Scientist: What makes this surface hard to bind? It belongs to an Rrf2 family transcriptional regulator from the Terrabacteria group, and it sets acidic and basic side chains close together around a few greasy ones.

Colleague: A binder has to place each charge opposite its partner and still bury something oily. One misplaced charge meets its own kind. Bear in mind that every structure and binding effect we discuss is a computer prediction, not a measurement.

Scientist: Here are the sequences, each numbered from its first residue.

Target: MISQTAEYALRAVAYLTQHPDEPYPIAVIAEATQVSPSYLAKVMRALSQAGIVRAQRGPAGGFTLAVPPQDLTVFDVVDCVTPVPRIRSCPLGLPEHARELCPLHAQLDAAAARIEESLRKATFADLTRNSMFPERPRTADDTRPPA

Starting binder: NRRRRRREEDLEEIEEILRKFRAYFRRYVRRGRGDEEIQNLLRFYFFRFLRWARRVMPPEDFEEFLEQIDEDSPDFFEENYRRIREFYRKMRRQ

Predicted complex (target, then binder):
Amino acid sequence: MISQTAEYALRAVAYLTQHPDEPYPIAVIAEATQVSPSYLAKVMRALSQAGIVRAQRGPAGGFTLAVPPQDLTVFDVVDCVTPVPRIRSCPLGLPEHARELCPLHAQLDAAAARIEESLRKATFADLTRNSMFPERPRTADDTRPPA
Amino acid sequence: NRRRRRREEDLEEIEEILRKFRAYFRRYVRRGRGDEEIQNLLRFYFFRFLRWARRVMPPEDFEEFLEQIDEDSPDFFEENYRRIREFYRKMRRQ
Repeated sequence: MISQTAEYALRAVAYLTQHPDEPYPIAVIAEATQVSPSYLAKVMRALSQAGIVRAQRGPAGGFTLAVPPQDLTVFDVVDCVTPVPRIRSCPLGLPEHARELCPLHAQLDAAAARIEESLRKATFADLTRNSMFPERPRTADDTRPPA
Repeated sequence: NRRRRRREEDLEEIEEILRKFRAYFRRYVRRGRGDEEIQNLLRFYFFRFLRWARRVMPPEDFEEFLEQIDEDSPDFFEENYRRIREFYRKMRRQ
């Protein structure tokens, strides 16, 4: 199960992937993703520090995606907000296990590696191609030139 | 068997990071080093490298490495490119 913080980060990034042309303030992203603005601010700070989103100041400011969606993976986002330490030693403290995991933790580490591999293959371009947010803004009249 | 497979996966990951960073670094230089979009991409791939290094390096070595990084350096991206290349070479020698 993905952590709550990782889920919120994935929602925010998915939203920005589908709305790439202008910055959005936290309040707009929070409403669209159903995340409290204060919690989302912590999430967005982590994403910004990792270069995934870009913050702009001022009255027209907000957040945009800083990476092309085809280069950005689910793993990038999850690892950014919930880094998981690798298991490097046996928790039983046995000297012969100092360099390698015991059989139980080796199985747990192998399972984690398979999950990471799957997440590294999932890009936001692929995930959002099928309209994760079902309603998209439409132009009211496609025959009229924009002003 | 699993240790060999894990090393191969770690090596493949830094190879991909280096390939991407190198590609954007060449564009960064070609465009006069002022292109903010390319700067953001270089930052992204360097942070992907930092996350890789955090998993691979002993914690004390990683913390010491972080202390060497100066985001305000005028050669920040050149230094990052050198760092990624150095770690890749070390990884290959193992």

Colleague: The acids include target Asp71, Asp76, Asp79 and Asp109, the bases target Arg54, Arg86 and Arg120, and the greasy part target Ile52, Val67 and Leu72. The binder's first two helices face them.

Scientist: Take Asp10→Gln/Phe44→Asn/Arg51→Trp. Asp10, on helix 1, only grazes target Arg86. On helix 2, Phe44 covers target Ile52, Val67, Leu72 and Asp76, and Arg51 forms a salt bridge with target Asp79. What's the binding verdict?

Colleague: Unfavorable: much weaker predicted binding, so the starting design stays the working design. The model finds no trustworthy placement for this mutant. Asn44 is probably too polar for that greasy patch, though the three replacements can't be separated.

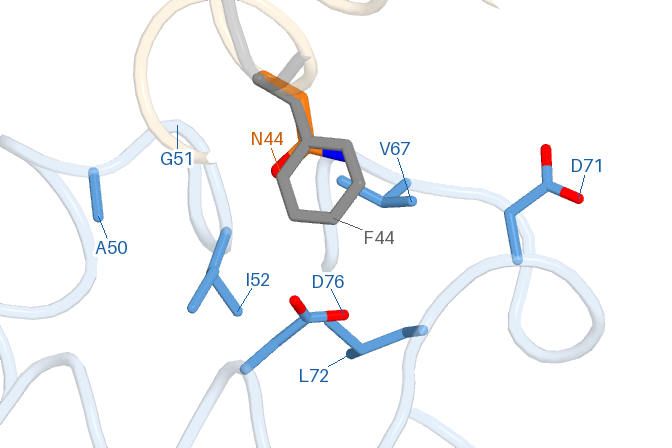
Close-up of Phe44→Asn (orange, old side chain gray), laid onto the earlier design's pose, with target residues including Ile52, Val67 and Leu72 in blue. The close-ups each come from a single predicted structure, whose polar contacts are dashed; the text follows the consensus of the predictions, so the two can differ.

Scientist: Now Arg2→Tyr/Trp52→Gln. Arg2, early in helix 1, lightly touches target Ala106; Trp52, on helix 2, has no steady contact. Does the pair improve or worsen binding?

Colleague: Improves it, by prediction, and both replacements are carried forward. Tyr2 now lies against target Leu101 and Asp109 and hydrogen-bonds to Asp109, while Gln52 hydrogen-bonds to target Arg120. Binder Arg55 also trades its salt bridge with target Asp79 for one with Glu116. Tyrosine probably suits the spot because it is both aromatic and polar.

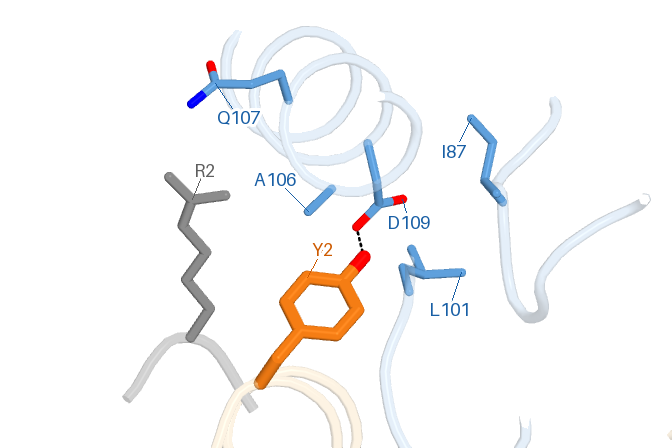
Close-up of Arg2→Tyr with target residues including Leu101, Ala106 and Asp109.

Scientist: How does Glu13→Ala/Lys20→Arg fare against the working design? Both sit on helix 1. Glu13 forms a salt bridge with target Arg120, and Lys20 brushes target Asp71.

Colleague: It fares worse in the model, so neither is kept. Ala13 touches nothing steadily, while Arg20 gains a salt bridge with target Asp71. Binder Arg54 also loses its contact with target Pro83. With one salt bridge lost and another gained, the contacts don't settle the cause.

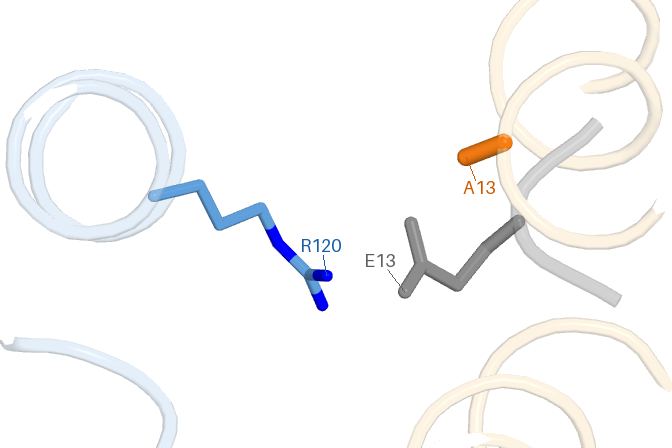
Close-up of Glu13→Ala with target Arg120.

Scientist: Consider Asn1→Ser/Glu71→Pro. Both positions are in loops, and neither old residue has a steady contact with the target. If this mutant were built, would it beat the working design?

Colleague: Most likely, yes, and by a large predicted margin; it becomes the working design. Yet Ser1 and Pro71 make no steady contact either. Elsewhere, binder Glu9 gains a salt bridge with target Arg114, and binder Tyr45 settles against target Asp71. Why these two replacements would bring that about isn't clear from the contacts.

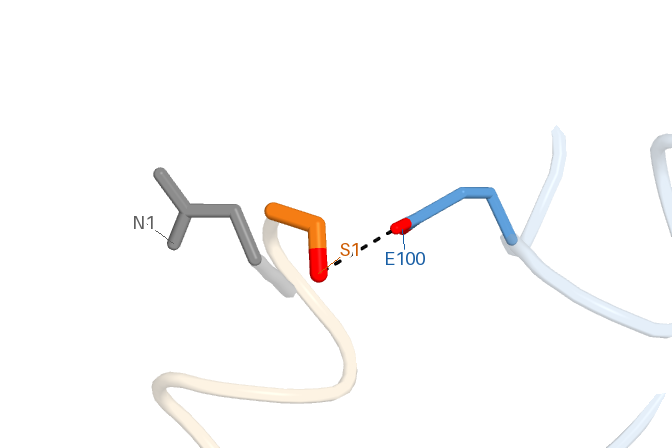
Close-up of Asn1→Ser with target Glu100.

Scientist: Is Arg3→Leu/Asn40→Leu likely to make the binder stickier? Arg3, on helix 1, hydrogen-bonds to the backbone of target Arg88, His97 and Arg99 and lies along Arg99 and Glu100. Asn40, on helix 2, skims target Ala66.

Colleague: No, predicted stickiness is about unchanged, and the working design stands. Leu3 rests on target Arg99, Glu100 and Leu101, and Leu40 on target Arg54. The added greasy contact may offset the lost hydrogen bonds.

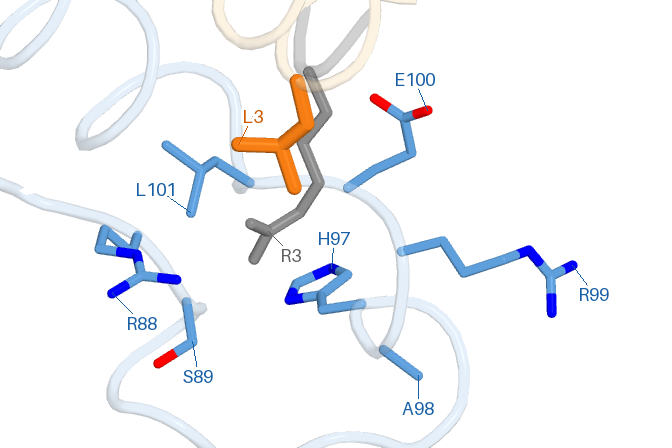
Close-up of Arg3→Leu with target residues including Arg88, Arg99, Glu100 and Leu101.

Scientist: What's the verdict on Glu13→Arg/Ala23→Lys/Leu42→Val? Glu13 still pairs with target Arg120. Ala23, on helix 1, and Leu42, on helix 2, have no steady contact.

Colleague: Indifferent: no real change predicted, so nothing is carried forward. Arg13 now sits near target Arg120, like charge beside like, and Lys23 and Val42 remain without contacts. Binder Glu9 loses its salt bridge with target Arg114, but binder Glu36 gains one with target Arg54, and Asn40 rests on target Ala66. Those gains may offset the losses.

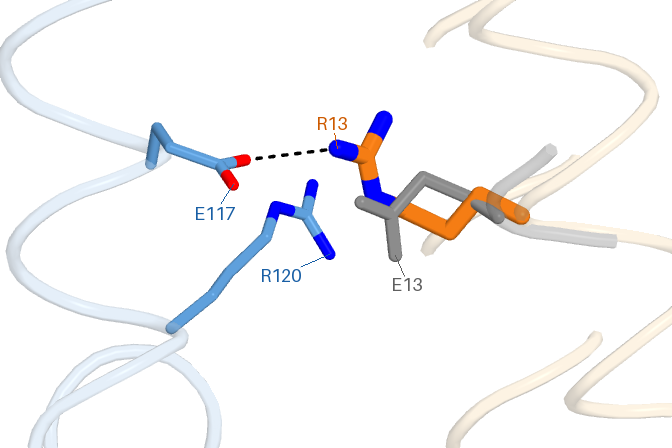
Close-up of Glu13→Arg with target Glu117 and Arg120.

Scientist: Then Asp10→Trp/Phe44→Gln. In the working design Asp10 forms a salt bridge with target Arg86, and Phe44 covers target Ile52, Val67, Asp71, Leu72 and Asp76. Better or worse?

Colleague: Much worse, the model says, and the working design is unchanged. No dependable docked arrangement emerges. Trp10 can't supply the negative charge that target Arg86 had, and Gln44 is polar against a greasy patch. Either could be responsible.

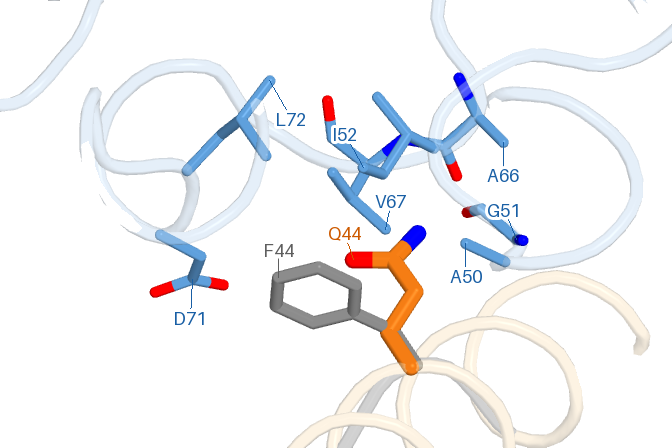
Close-up of Phe44→Gln, laid onto the earlier design's pose, with target residues including Ile52, Val67, Asp71 and Leu72.

Scientist: And Tyr2→Arg/Phe47→Leu/Arg48→Phe? Tyr2 contacts target Leu101, Ala106, Asp109 and Ala110, with hydrogen bonds to Asp109 and the backbone of Ala110. On helix 2, Phe47 covers target Gln49 and Ala50, while Arg48 forms a salt bridge with target Asp76 and hydrogen-bonds to the backbone of Asp71. How does the mutant compare?

Colleague: It fares far worse by prediction and is dropped. The model can't say with any confidence where it would sit. Phe48 has no charge to offer target Asp76, a plausible part of the trouble, but three replacements changed at once.

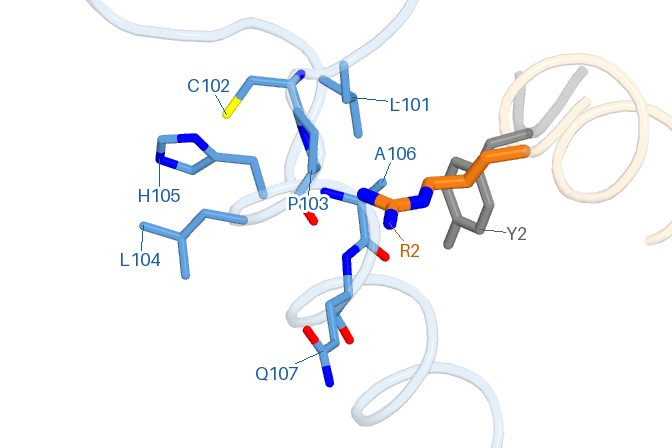
Close-up of Tyr2→Arg, laid onto the earlier design's pose, with target residues including Leu101 and Ala106.

Scientist: Suppose Arg3→Glu/Asn40→Ser/Arg48→Ile were built. Arg3 holds the backbone of target Arg88, His97 and Arg99, Asn40 skims target Ala66, and Arg48 pairs with target Asp76. Would it beat the working design?

Colleague: Probably not; it is predicted to fall far short, and the working design stays. Again the docking is too uncertain to read contacts from. Ile48, like Phe48, lacks the positive charge, so position 48 is a reasonable suspect, not a proven one.

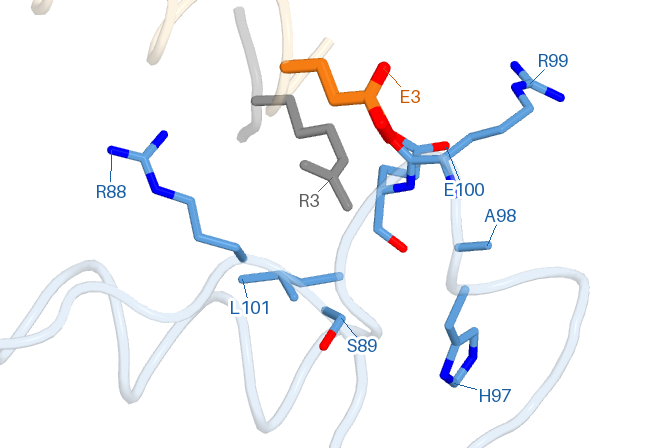
Close-up of Arg3→Glu with target residues including Arg88, Arg99, Glu100 and Leu101.

Scientist: Would Phe44→Pro/Tyr45→Lys be stickier? These are neighbors on helix 2: Phe44 on the greasy patch, and Tyr45 resting on target Asp71 and hydrogen-bonding to it.

Colleague: No, likely far less sticky in the model, so neither is adopted. The predicted complex has no reliable geometry. Proline fits poorly inside a helix, which may be enough to upset the interface, though the loss of Tyr45 could contribute.

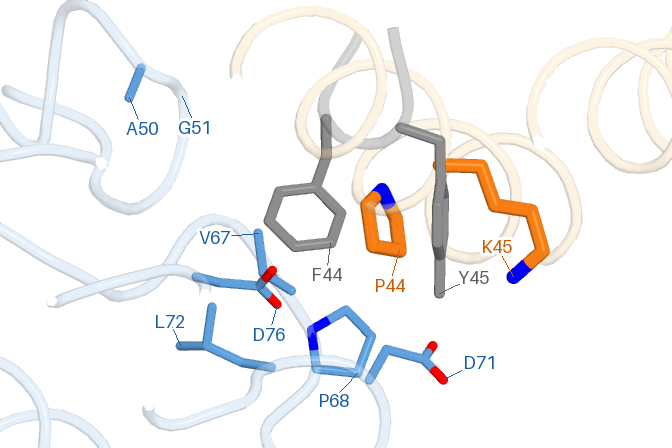
Close-up of Phe44→Pro/Tyr45→Lys with target residues including Val67, Asp71, Leu72 and Asp76.

Scientist: What about Ser1→Tyr/Arg55→Tyr? Ser1 has no steady contact. Arg55, on helix 2, forms a salt bridge with target Glu116, lies on target Arg86 and hydrogen-bonds to the backbone of target Val84, despite having target Arg120 nearby.

Colleague: Unfavorable: far weaker predicted binding, and the working design holds. Tyr1 finds no steady contact, and Tyr55 hydrogen-bonds to target Asp79. The whole pose shifts, costing binder Tyr2 its contacts with target Ala110 and binder Arg6 its contact with target Arg86. Uncharged Tyr55 can't replace the salt bridge with Glu116, which probably hurts.

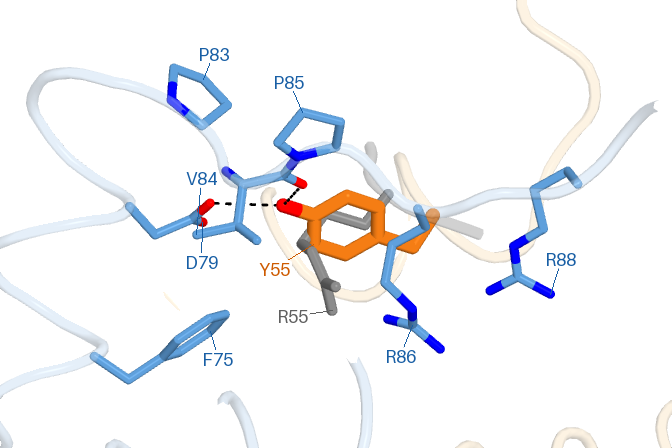
Close-up of Arg55→Tyr with target residues including Asp79, Val84 and Arg86.

Scientist: Does Ser1→Met/Arg3→Met improve or worsen binding? Ser1 is still without a steady contact, and Arg3 still holds the backbone of target Arg88, His97 and Arg99.

Colleague: Worsens it, heavily, by prediction; neither is kept. Met1 makes no steady contact. Met3 lies on target Arg88, Arg99, Glu100 and Leu101, so its own contacts don't explain the drop. Binder Glu9 loses its salt bridge with target Arg114, and binder Tyr45 its contacts with target Asp71, which may be part of it.

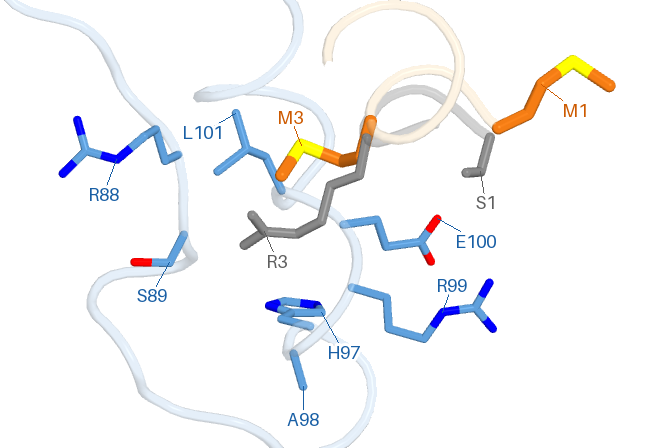
Close-up of Ser1→Met/Arg3→Met with target residues including Arg88, Arg99, Glu100 and Leu101.

Scientist: How does Arg3→Glu/Ile38→Ala do? Arg3 has the same backbone hydrogen bonds, and Ile38, on helix 2, has no steady contact.

Colleague: About equally well in the model, so the working design stays. Glu3 rests on target Glu100 and hydrogen-bonds to the backbone of Leu101; Ala38 touches nothing steadily. Glu3 is evidently tolerated here, which makes it a less likely culprit in the earlier mutant that also changed Asn40 and Arg48.

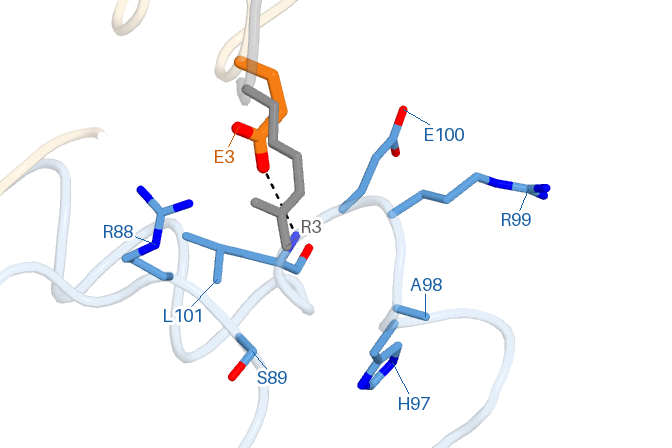
Close-up of Arg3→Glu with target residues including Arg99, Glu100 and Leu101.

Scientist: Now Arg3→Leu/Phe47→Gln/Phe87→Ile. Arg3 is as before, Phe47 covers target Gln49 and Ala50, and Phe87, on helix 4, has no steady contact. Would this beat the working design?

Colleague: Most likely, yes, the model says, and all three are carried forward. Leu3 lies on target Arg99, Glu100 and Leu101, Gln47 keeps only Ala50, and Ile87 touches nothing steadily. Binder Glu36 gains a salt bridge with target Arg54, and that pairing of opposite charges may help. No single replacement can claim the gain.

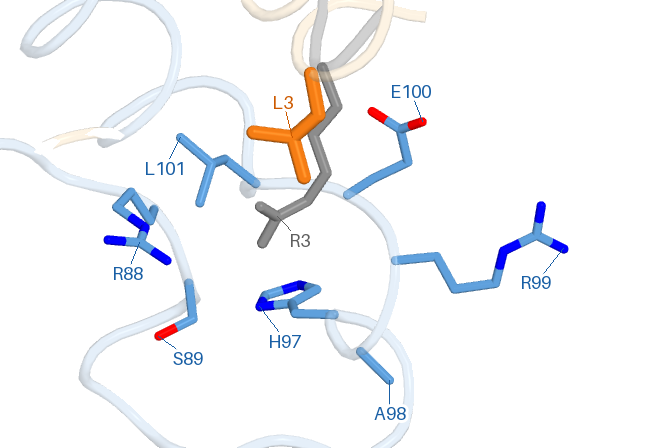
Close-up of Arg3→Leu with target residues including Arg88, Arg99, Glu100 and Leu101.

Scientist: Is Glu9→Gln/Tyr24→Phe/Gln52→Asn likely to be stickier? On helix 1, Glu9 pairs with target Arg114 and Tyr24 hydrogen-bonds to target Asp71. Gln52 hydrogen-bonds to target Arg120.

Colleague: No, likely about unchanged by prediction, so the working design remains. Gln9 and Phe24 have no steady contact, but Asn52 keeps the hydrogen bond to target Arg120. Binder Arg55 swaps target Glu116 for Asp79 and also rests on Phe75, and binder Arg54 gains a backbone hydrogen bond to target Arg88. These gains may balance the losses.

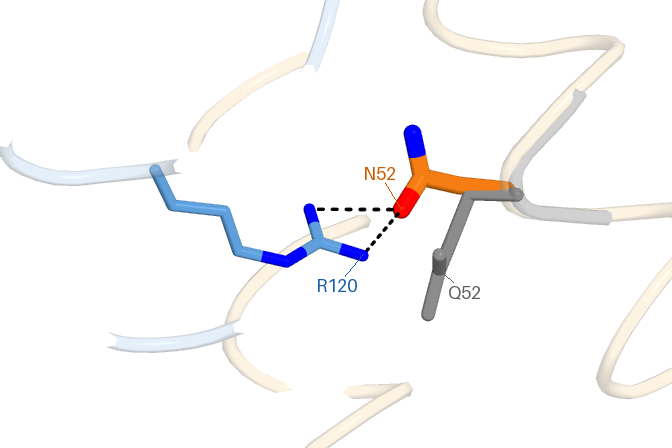
Close-up of Gln52→Asn with target Arg120.

Scientist: So which design ends up best?

Colleague: The one with Leu3, Gln47 and Ile87, which also carries Ser1, Tyr2, Gln52 and Pro71. It is predicted to bind far better than the starting design.

Final binder: SYLRRRREEDLEEIEEILRKFRAYFRRYVRRGRGDEEIQNLLRFYFQRFLRQARRVMPPEDFEEFLEQIDPDSPDFFEENYRRIREIYRKMRRQ

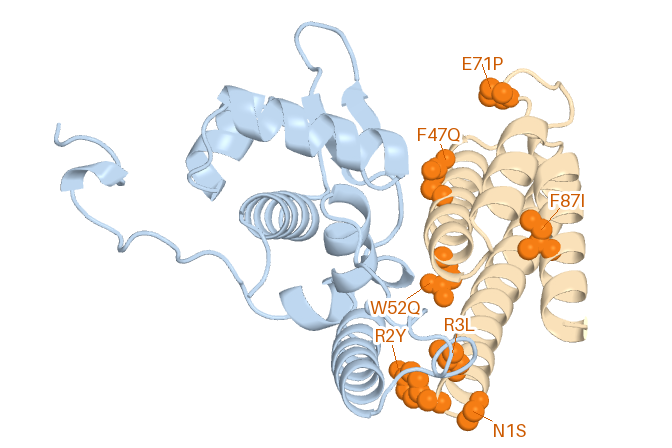
The whole final complex, with the target pale blue, the binder pale orange and the side chains that differ from the start shown as orange spheres.

Scientist: What does this target want from a binder?

Colleague: The predictions favor a large aromatic side chain at position 44, against target Ile52, Val67 and Leu72. Asn, Gln and Pro there all came with steep losses, though always alongside other replacements. They also favor arginine at 48, facing target Asp76, since both uncharged substitutes sat in failed mutants. Arginine at 51 and 55, near target Asp79 and Glu116, looks worth keeping too, on the thinner evidence of one failed mutant each.

Scientist: And helix 1?

Colleague: Tyrosine at position 2 suits target Leu101 and Asp109: it arrived with a gain, and its loss was part of a failure. Asp10 pairs well with target Arg86, but was only ever replaced together with Phe44. Position 3 is forgiving: Leu and Glu can both hold even, while Met failed only in company with Met1. Glu13 seems helpful rather than essential, as Arg13 came out even.

Scientist: What should a designer avoid?

Colleague: Putting polar residues or proline at 44, and stripping the positive charges that face the target's acids. Be wary of bulk at position 1, where Tyr and Met both appeared in failures, though never alone. At 52, a small polar side chain, Gln or Asn, keeps the hydrogen bond to target Arg120. And don't judge by contacts alone: Ser1 and Pro71 came with a large predicted gain that their own contacts can't explain.